Interviewer: What is the target?

Designer: An FMN-binding protein from Prolixibacteraceae, possibly just one domain of it. Our binder is a nanobody, and its site spans a short helix, the loops that follow and some neighboring strands.

Interviewer: The target's sequence is: MKNYAFILLFVAGLLLDYSVSNAQNPGKIQKLLARELELDKSEFELQACDLNTELAEKINAAYKLYVKGEHSGLVILANGMGRYDEFTFLVLTNPDKSTRLVRVVNYVSEYGGEIGSKKWLGQFVGYKGEALKYGDDIQAISGATYSASSITHRMTEIMELIQRTDF

The starting nanobody is: QVQLVESGGGLVQPRGSLRLSCAASGFTSDIVAMSWYRQAPGKEREMVSTIHSFGGRTNYSDSVKGRFTISRDNAKNTVYLHMNSLKPEDTAVYYCNAAGGAYTPWGQGTQVTVSS

Predicted structure:
Amino acid sequence: MKNYAFILLFVAGLLLDYSVSNAQNPGKIQKLLARELELDKSEFELQACDLNTELAEKINAAYKLYVKGEHSGLVILANGMGRYDEFTFLVLTNPDKSTRLVRVVNYVSEYGGEIGSKKWLGQFVGYKGEALKYGDDIQAISGATYSASSITHRMTEIMELIQRTDF
Amino acid sequence: QVQLVESGGGLVQPRGSLRLSCAASGFTSDIVAMSWYRQAPGKEREMVSTIHSFGGRTNYSDSVKGRFTISRDNAKNTVYLHMNSLKPEDTAVYYCNAAGGAYTPWGQGTQVTVSS
């Protein structure tokens, strides 16, 4: 009884720390945005959004972005699937919910890392949720078919949802 | 840092045409995509068209498809918006902005007015 209670508390504490670290790592997102937007961290602010049931099934997190006090769009975190592993990507929108920037946040597979290319990801800029066809609307990238088609599908799915959601 | 300046707006009759220019200066090598936006009085700024550096792909809002064409002249570091079959609802201030990279503040834009 005593040993099981101690073990359960230790495991629960570990799970709580891990969960808090992963779910509430706005510092990692803030660092990424500061670098990618070439802004100082004091120049922008992220306000977490509550996720309704439909959003929570499709995305990891959403934030309102404010740059120098002005609402500048939404930051969306979501997963895509490579050949062997999930990866996390970030979508920044303009206030009209058109895509402004896409970045891969972490990528653990040794295969398909080419989808981290800023130029390739730039093909999503301006996208608002219309259907996209990999290899047609989005130019294919050699060596990353699973990851590239996954992020293309996810973008269609997420951006359609974003257009019809009030934040 | 890239700087973008819009020009070419004016007053035009319905079904007329205009060409807007977006001249880029500074360090343009970081530009991943260039977009045109517009803002009508009392409305939010909305995306109109985007041209991408990768593959030269273009994107258009449904309201302008078939009427507007975005193009790039790399020798002049200039992106154009060719607007045809203009309608009164196209009346707005038009802005260009670089996207997919560093934050670019909005400029003054160029006014397009389509008479009714």

How should we read the results?

Designer: Every structure and every effect on binding comes from computation, not from measurement. Numbering runs sequentially along each chain, without an antibody scheme. Substitutions are always in the binder, and each step is compared with the running best.

Interviewer: We begin with His52 to Leu and Ala99 to Tyr. His52, in CDR2, hydrogen-bonds to the target's Gly122 backbone and contacts Gln123 and Val125. Ala99, in CDR3, also rests on Val125.

Designer: The pair is predicted to destabilize the complex greatly. The binder shifts, Leu52 keeps only target Gln123, and Tyr99 lies on Gly122 and Val125. Leucine cannot replace histidine's hydrogen bond, which may matter, though either substitution could be responsible.

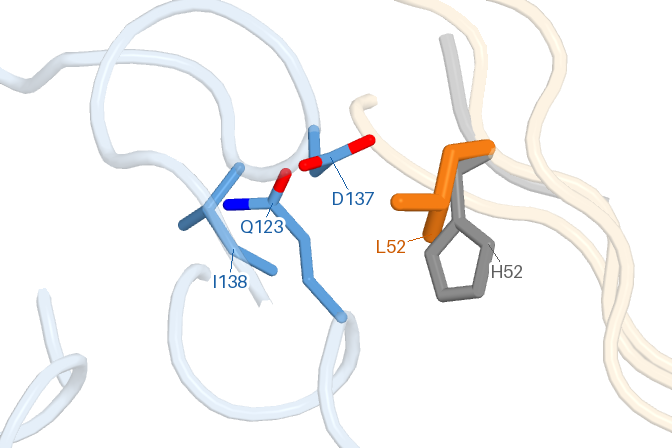
His52 to Leu near target Gln123, Asp137 and Ile138, with the old side chain gray, the new one orange and target residues blue. In every panel, a dashed line is a polar contact in that particular model; some don't hold up in repeat predictions, and the text doesn't count them.

Interviewer: What about Thr50 to Tyr? This CDR2 threonine sits against target Val125.

Designer: Expect a much weaker binder. Tyrosine reaches target Val125 and Gly126, but the pose moves, and the binder's Met47 loses its backbone hydrogen bond to target Asp96. The ring is probably too bulky here.

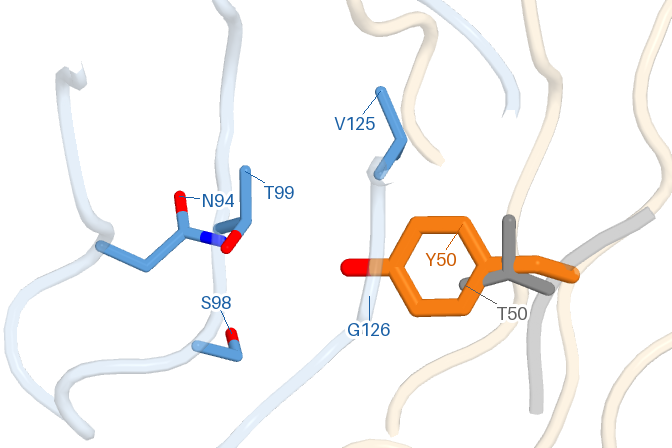
Thr50 to Tyr with target Asn94, Ser98, Val125 and Gly126.

Interviewer: In CDR3, Asn97 to Tyr and Gly100 to Leu? Asn97 grazes target Arg100, while the glycine's backbone hydrogen-bonds to target Arg100 and Arg103.

Designer: A large destabilization is predicted. Tyr97 makes only glancing contact and Leu100 finds no stable partner. As the pose shifts, the binder's Ala33 and Thr50 leave target Val125, so the added bulk seems to cost existing packing.

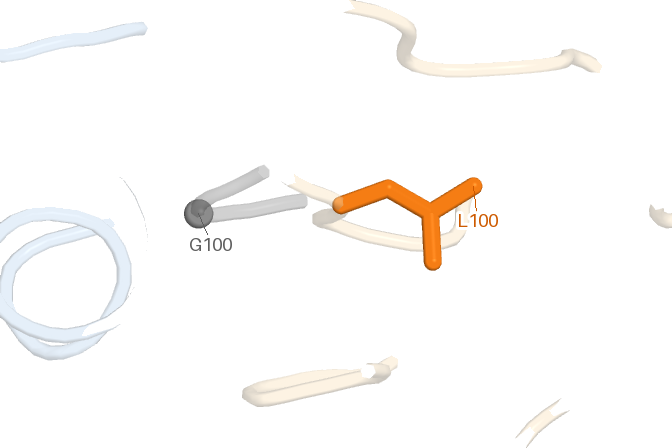
Gly100 to Leu, with the old binder overlaid on the new pose.

Interviewer: Suppose we take Gly100 to Arg, with Asn59 to Leu. Asn59, in CDR2, hydrogen-bonds to the target's Gly126 backbone.

Designer: Predicted stability is essentially unchanged, and the starting design stays. Leu59 lies against target Gly126 and Tyr127, and the new arginine forms a salt bridge with target Glu38. Those gains may offset the lost hydrogen bonds.

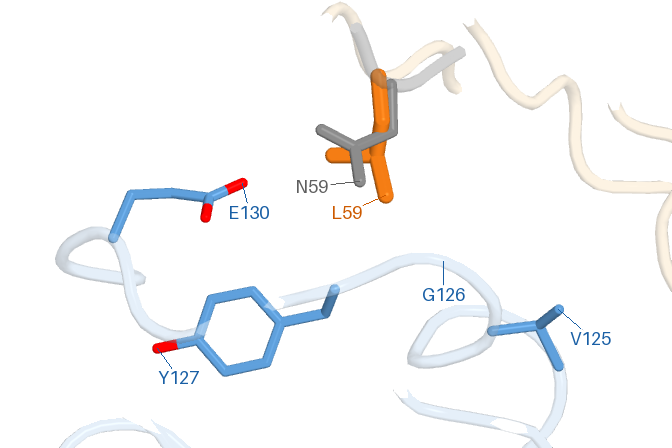
Asn59 to Leu beside target Val125, Gly126, Tyr127 and Glu130.

Interviewer: And Ser35 to Glu with Ala102 to Glu? Ser35, in CDR1, brushes target Val125, and Ala102, in CDR3, contacts target Glu38.

Designer: That is expected to be a far weaker binder. In a shifted pose, Glu102 pairs with target Lys118, but Glu35 presses against Val125. Placing a charge on that nonpolar side chain could outweigh the salt bridge.

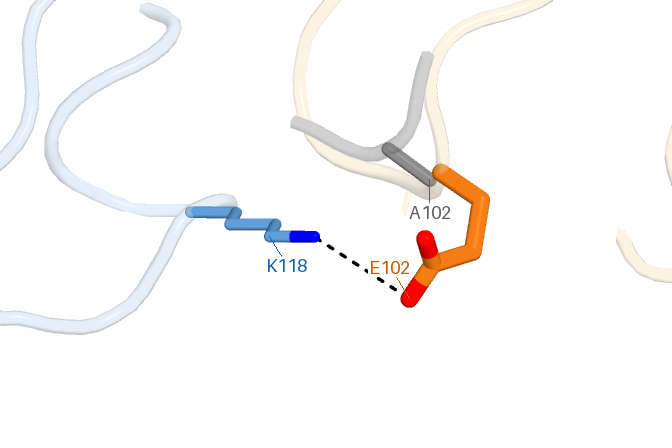
Ala102 to Glu with target Lys118.

Interviewer: How does Gly55 to Lys fare? This CDR2 glycine only skims target Gln139.

Designer: It is predicted to stabilize the complex, and becomes the running best. Lysine forms a salt bridge with target Asp136 and hydrogen-bonds to its backbone. The pose adjusts, bringing the binder's Phe54 onto target Asp137 and Ile138. A long, positive side chain likely suits this acidic loop.

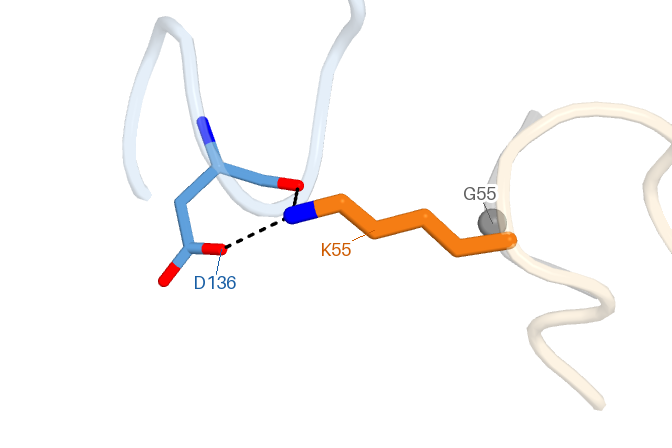
Gly55 to Lys with target Asp136.

Interviewer: Then Phe54 to Asn and Tyr103 to Arg. Phe54 now covers target Asp137, Ile138 and Gln139, while Tyr103, in CDR3, hardly reaches target Glu36 and Glu38.

Designer: Predicted stability falls sharply. Asn54 hydrogen-bonds to the target's Asp136 and Asp137 backbone, and the new arginine pairs with Glu36, but the binder's Lys55 loses its hydrogen bond. The new polar contacts may not repay the loss of the ring's packing.

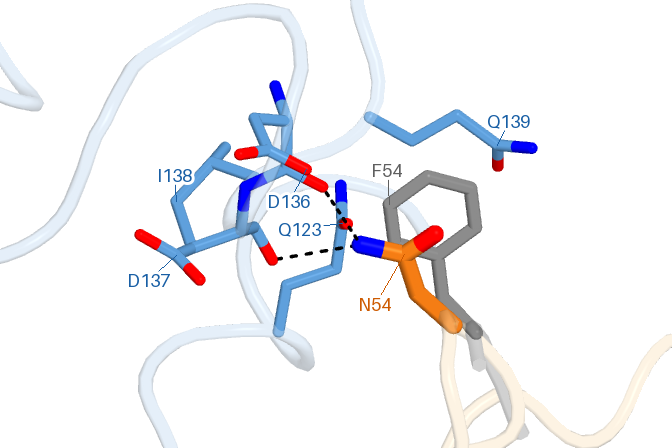
Phe54 to Asn beside target Gln123 and Asp136 through Gln139.

Interviewer: What of Lys55 to Ile and Asn59 to Glu? Lys55 holds target Asp136, and Asn59 now contacts target Gly126 and hydrogen-bonds to Glu130.

Designer: The result should be a much weaker binder, by prediction. Ile55 settles on target Gln123 without the salt bridge, and Glu59 no longer bonds to target Glu130, perhaps repelled by it. Either loss could contribute.

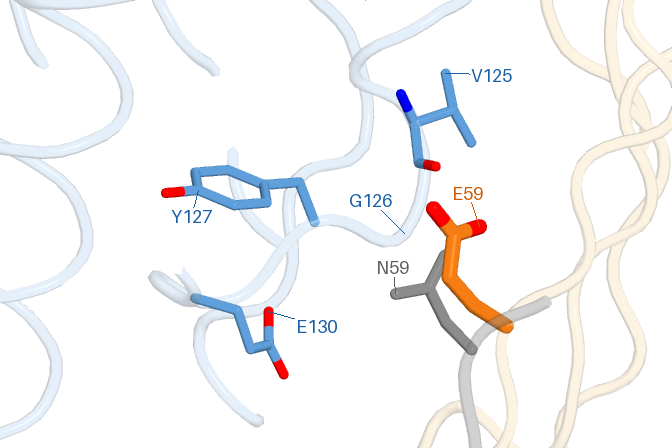
Asn59 to Glu near target Val125, Gly126, Tyr127 and Glu130.

Interviewer: And Lys55 to Gly, with Gly100 to Ser? The lysine still engages target Asp136, and Gly100 just brushes target Lys118 and Lys119.

Designer: These are predicted to destabilize the complex markedly. The salt bridge disappears, the pose moves, and the binder's Phe54 leaves target Asp137 and Ile138. Ser100 makes no lasting contact. That fits the benefit seen with lysine alone, although serine may share the blame.

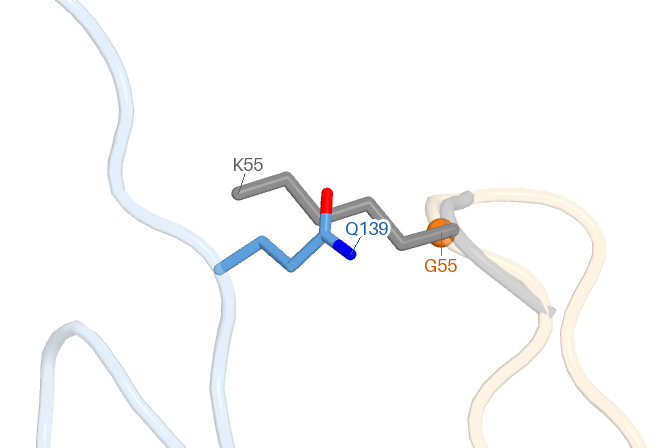
Lys55 to Gly near target Gln139.

Interviewer: Next are Ala99 to Val and Thr104 to Asp, both in CDR3. Ala99 contacts target Val125, and Thr104 has no regular partner.

Designer: This is expected to be a stronger binder, so both substitutions join Lys55 in the running best. Val99 only grazes target Gly122 and Val125, and Asp104 grazes Arg103. Charge attraction might help, but such faint contacts don't explain the gain.

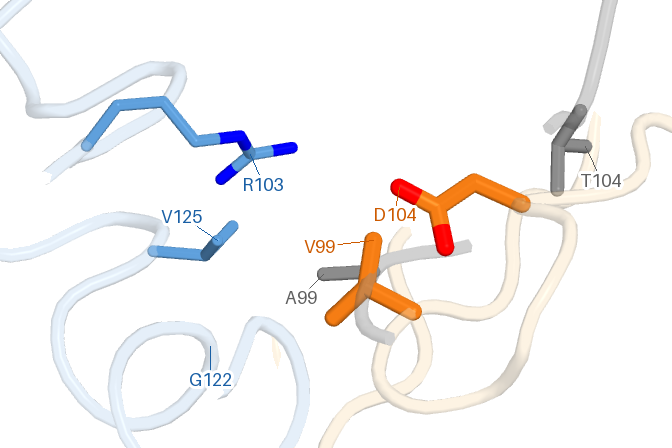
Ala99 to Val and Thr104 to Asp with target Arg103, Gly122 and Val125.

Interviewer: What happens with Ser35 to Lys? The serine is still just within reach of target Val125.

Designer: A severe destabilization is predicted, with no reliable pose from which to read contacts. Together with the glutamate variant, it suggests that long, charged side chains fit poorly here.

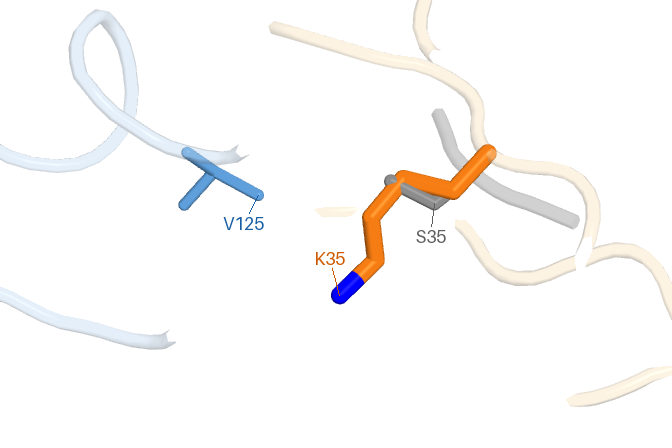
Ser35 to Lys near target Val125.

Interviewer: Consider Ser29 to Asp and Val99 to Tyr. Ser29, in CDR1, skims target Lys119, and Val99 lightly touches target Gly122 and Val125.

Designer: The pair is predicted to stabilize the complex substantially, and both are carried forward. Asp29 still only skims target Lys119. Tyr99 lies across target Lys118, Gly122 and Val125, hydrogen-bonding to Arg103 and the Lys118 backbone. That makes tyrosine the likelier contributor, though it isn't isolated. It lacked those bonds in the first step, alongside Leu52, so its surroundings apparently matter.

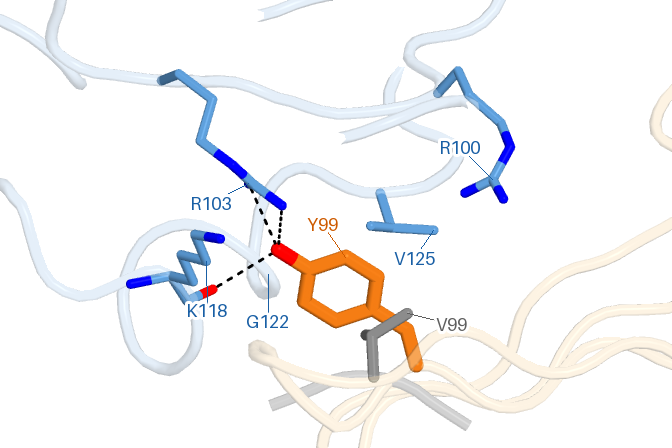
Val99 to Tyr with target Arg103, Lys118, Gly122 and Val125.

Interviewer: From those contacts, what about Asp29 to Ile and Tyr99 to Asp?

Designer: A far weaker binder is expected, and no trustworthy pose emerges. Aspartate is plausibly too short and polar to replace the ring, but the change at position 29 may also count.

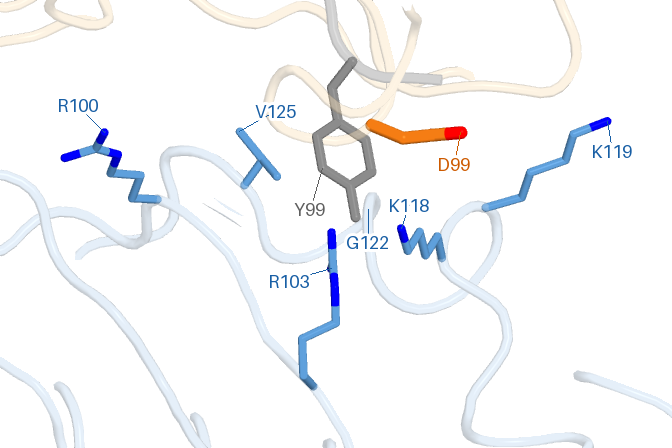
Tyr99 to Asp near target Arg103, Lys118, Gly122 and Val125.

Interviewer: And Tyr99 to Leu with Val32 to Ile? Val32, in CDR1, rests on target Lys119, Gly122 and Gln123, along the helix that Tyr99 contacts.

Designer: The complex is predicted to be much less stable. Ile32 loses target Gln123. Leu99 retains target Gly122 and Val125 but neither hydrogen bond, suggesting that nonpolar packing alone falls short.

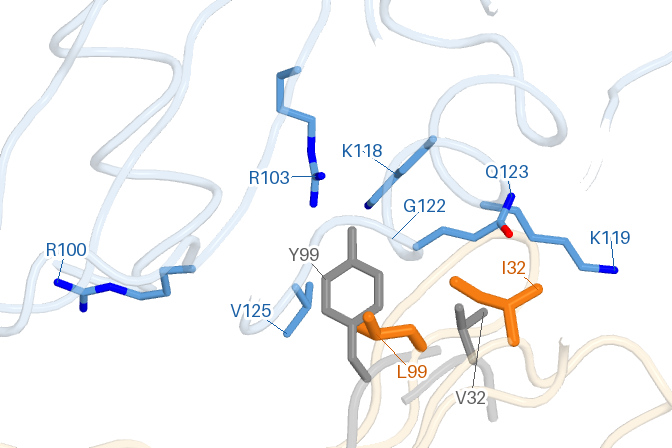
Tyr99 to Leu and Val32 to Ile with target Lys118, Lys119, Gly122, Gln123 and Val125.

Interviewer: What does Phe54 to Glu do? The ring still lies on target Asp137, Ile138 and Gln139.

Designer: It is predicted to destabilize the complex heavily. Glutamate scarcely reaches target Gln139. It gives up the packing and brings negative charge toward an acidic loop, both likely costs.

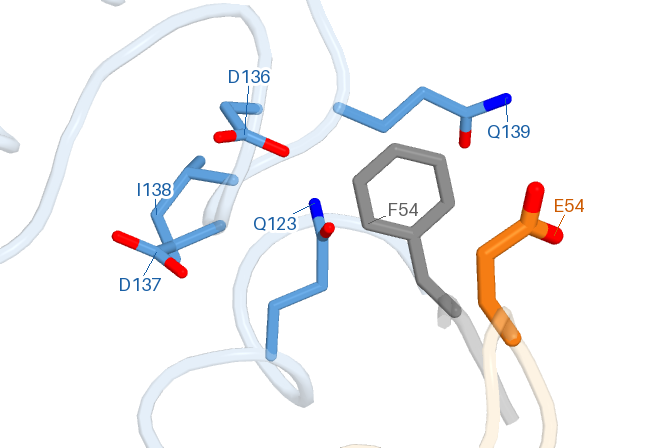
Phe54 to Glu beside target Gln123 and Asp136 through Gln139.

Interviewer: How about Val32 to Trp and Tyr99 to Gln? Both old residues lie against the target's helix, and the tyrosine also bonds to target Arg103.

Designer: Again, the expectation is a much weaker binder. Trp32 gains no partner and loses target Gln123, while Gln99 keeps only Val125. Glutamine can form hydrogen bonds, but seems to lack the reach and flat surface needed here.

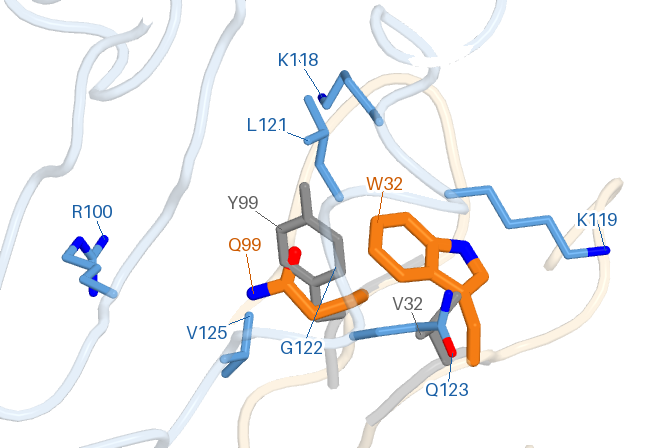
Val32 to Trp and Tyr99 to Gln with target Lys118, Lys119, Gly122, Gln123 and Val125.

Interviewer: Which design comes out best overall?

Designer: The one carrying Ser29 to Asp, Gly55 to Lys, Ala99 to Tyr and Thr104 to Asp. It is expected to be a much stronger binder than the start, with a confidently modelled interface.

Its sequence is: QVQLVESGGGLVQPRGSLRLSCAASGFTDDIVAMSWYRQAPGKEREMVSTIHSFKGRTNYSDSVKGRFTISRDNAKNTVYLHMNSLKPEDTAVYYCNAYGGAYDPWGQGTQVTVSS

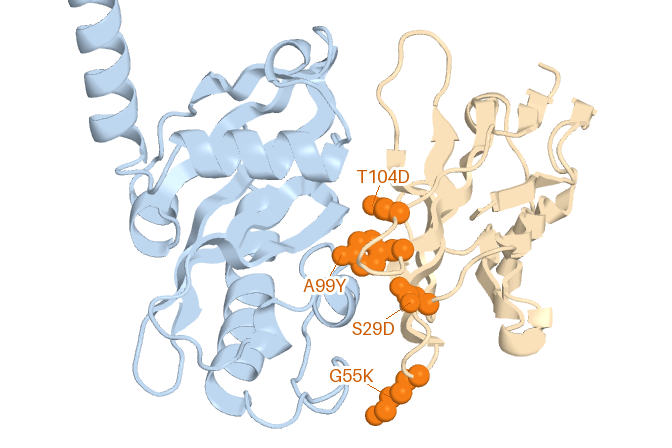
The final complex, with the target pale blue, the binder pale orange and the substituted side chains as orange spheres.

Interviewer: So what does this target want from a binder?

Designer: The predictions favor a close fit around target Gly122 and Val125, supplied by the binder's compact Val32, Ala33 and Thr50, with His52 and Tyr99 adding both packing and hydrogen bonds. At the acidic loop around target Asp136, they favor an aromatic ring at binder position 54 and a positive charge at 55.

Around that core, the binder's Asp104 and Asp62 pair with target Arg100 and Lys128, and its Asn59 and Tyr37 hydrogen-bond to target Glu130 and Asn94, though none was changed alone.

The predictions argue against bulk at binder position 50, long charged side chains at 35 and polar replacements for Phe54. Less certainly, because the substitutions came in pairs, they also argue against enlarging Val32 or giving up Tyr99.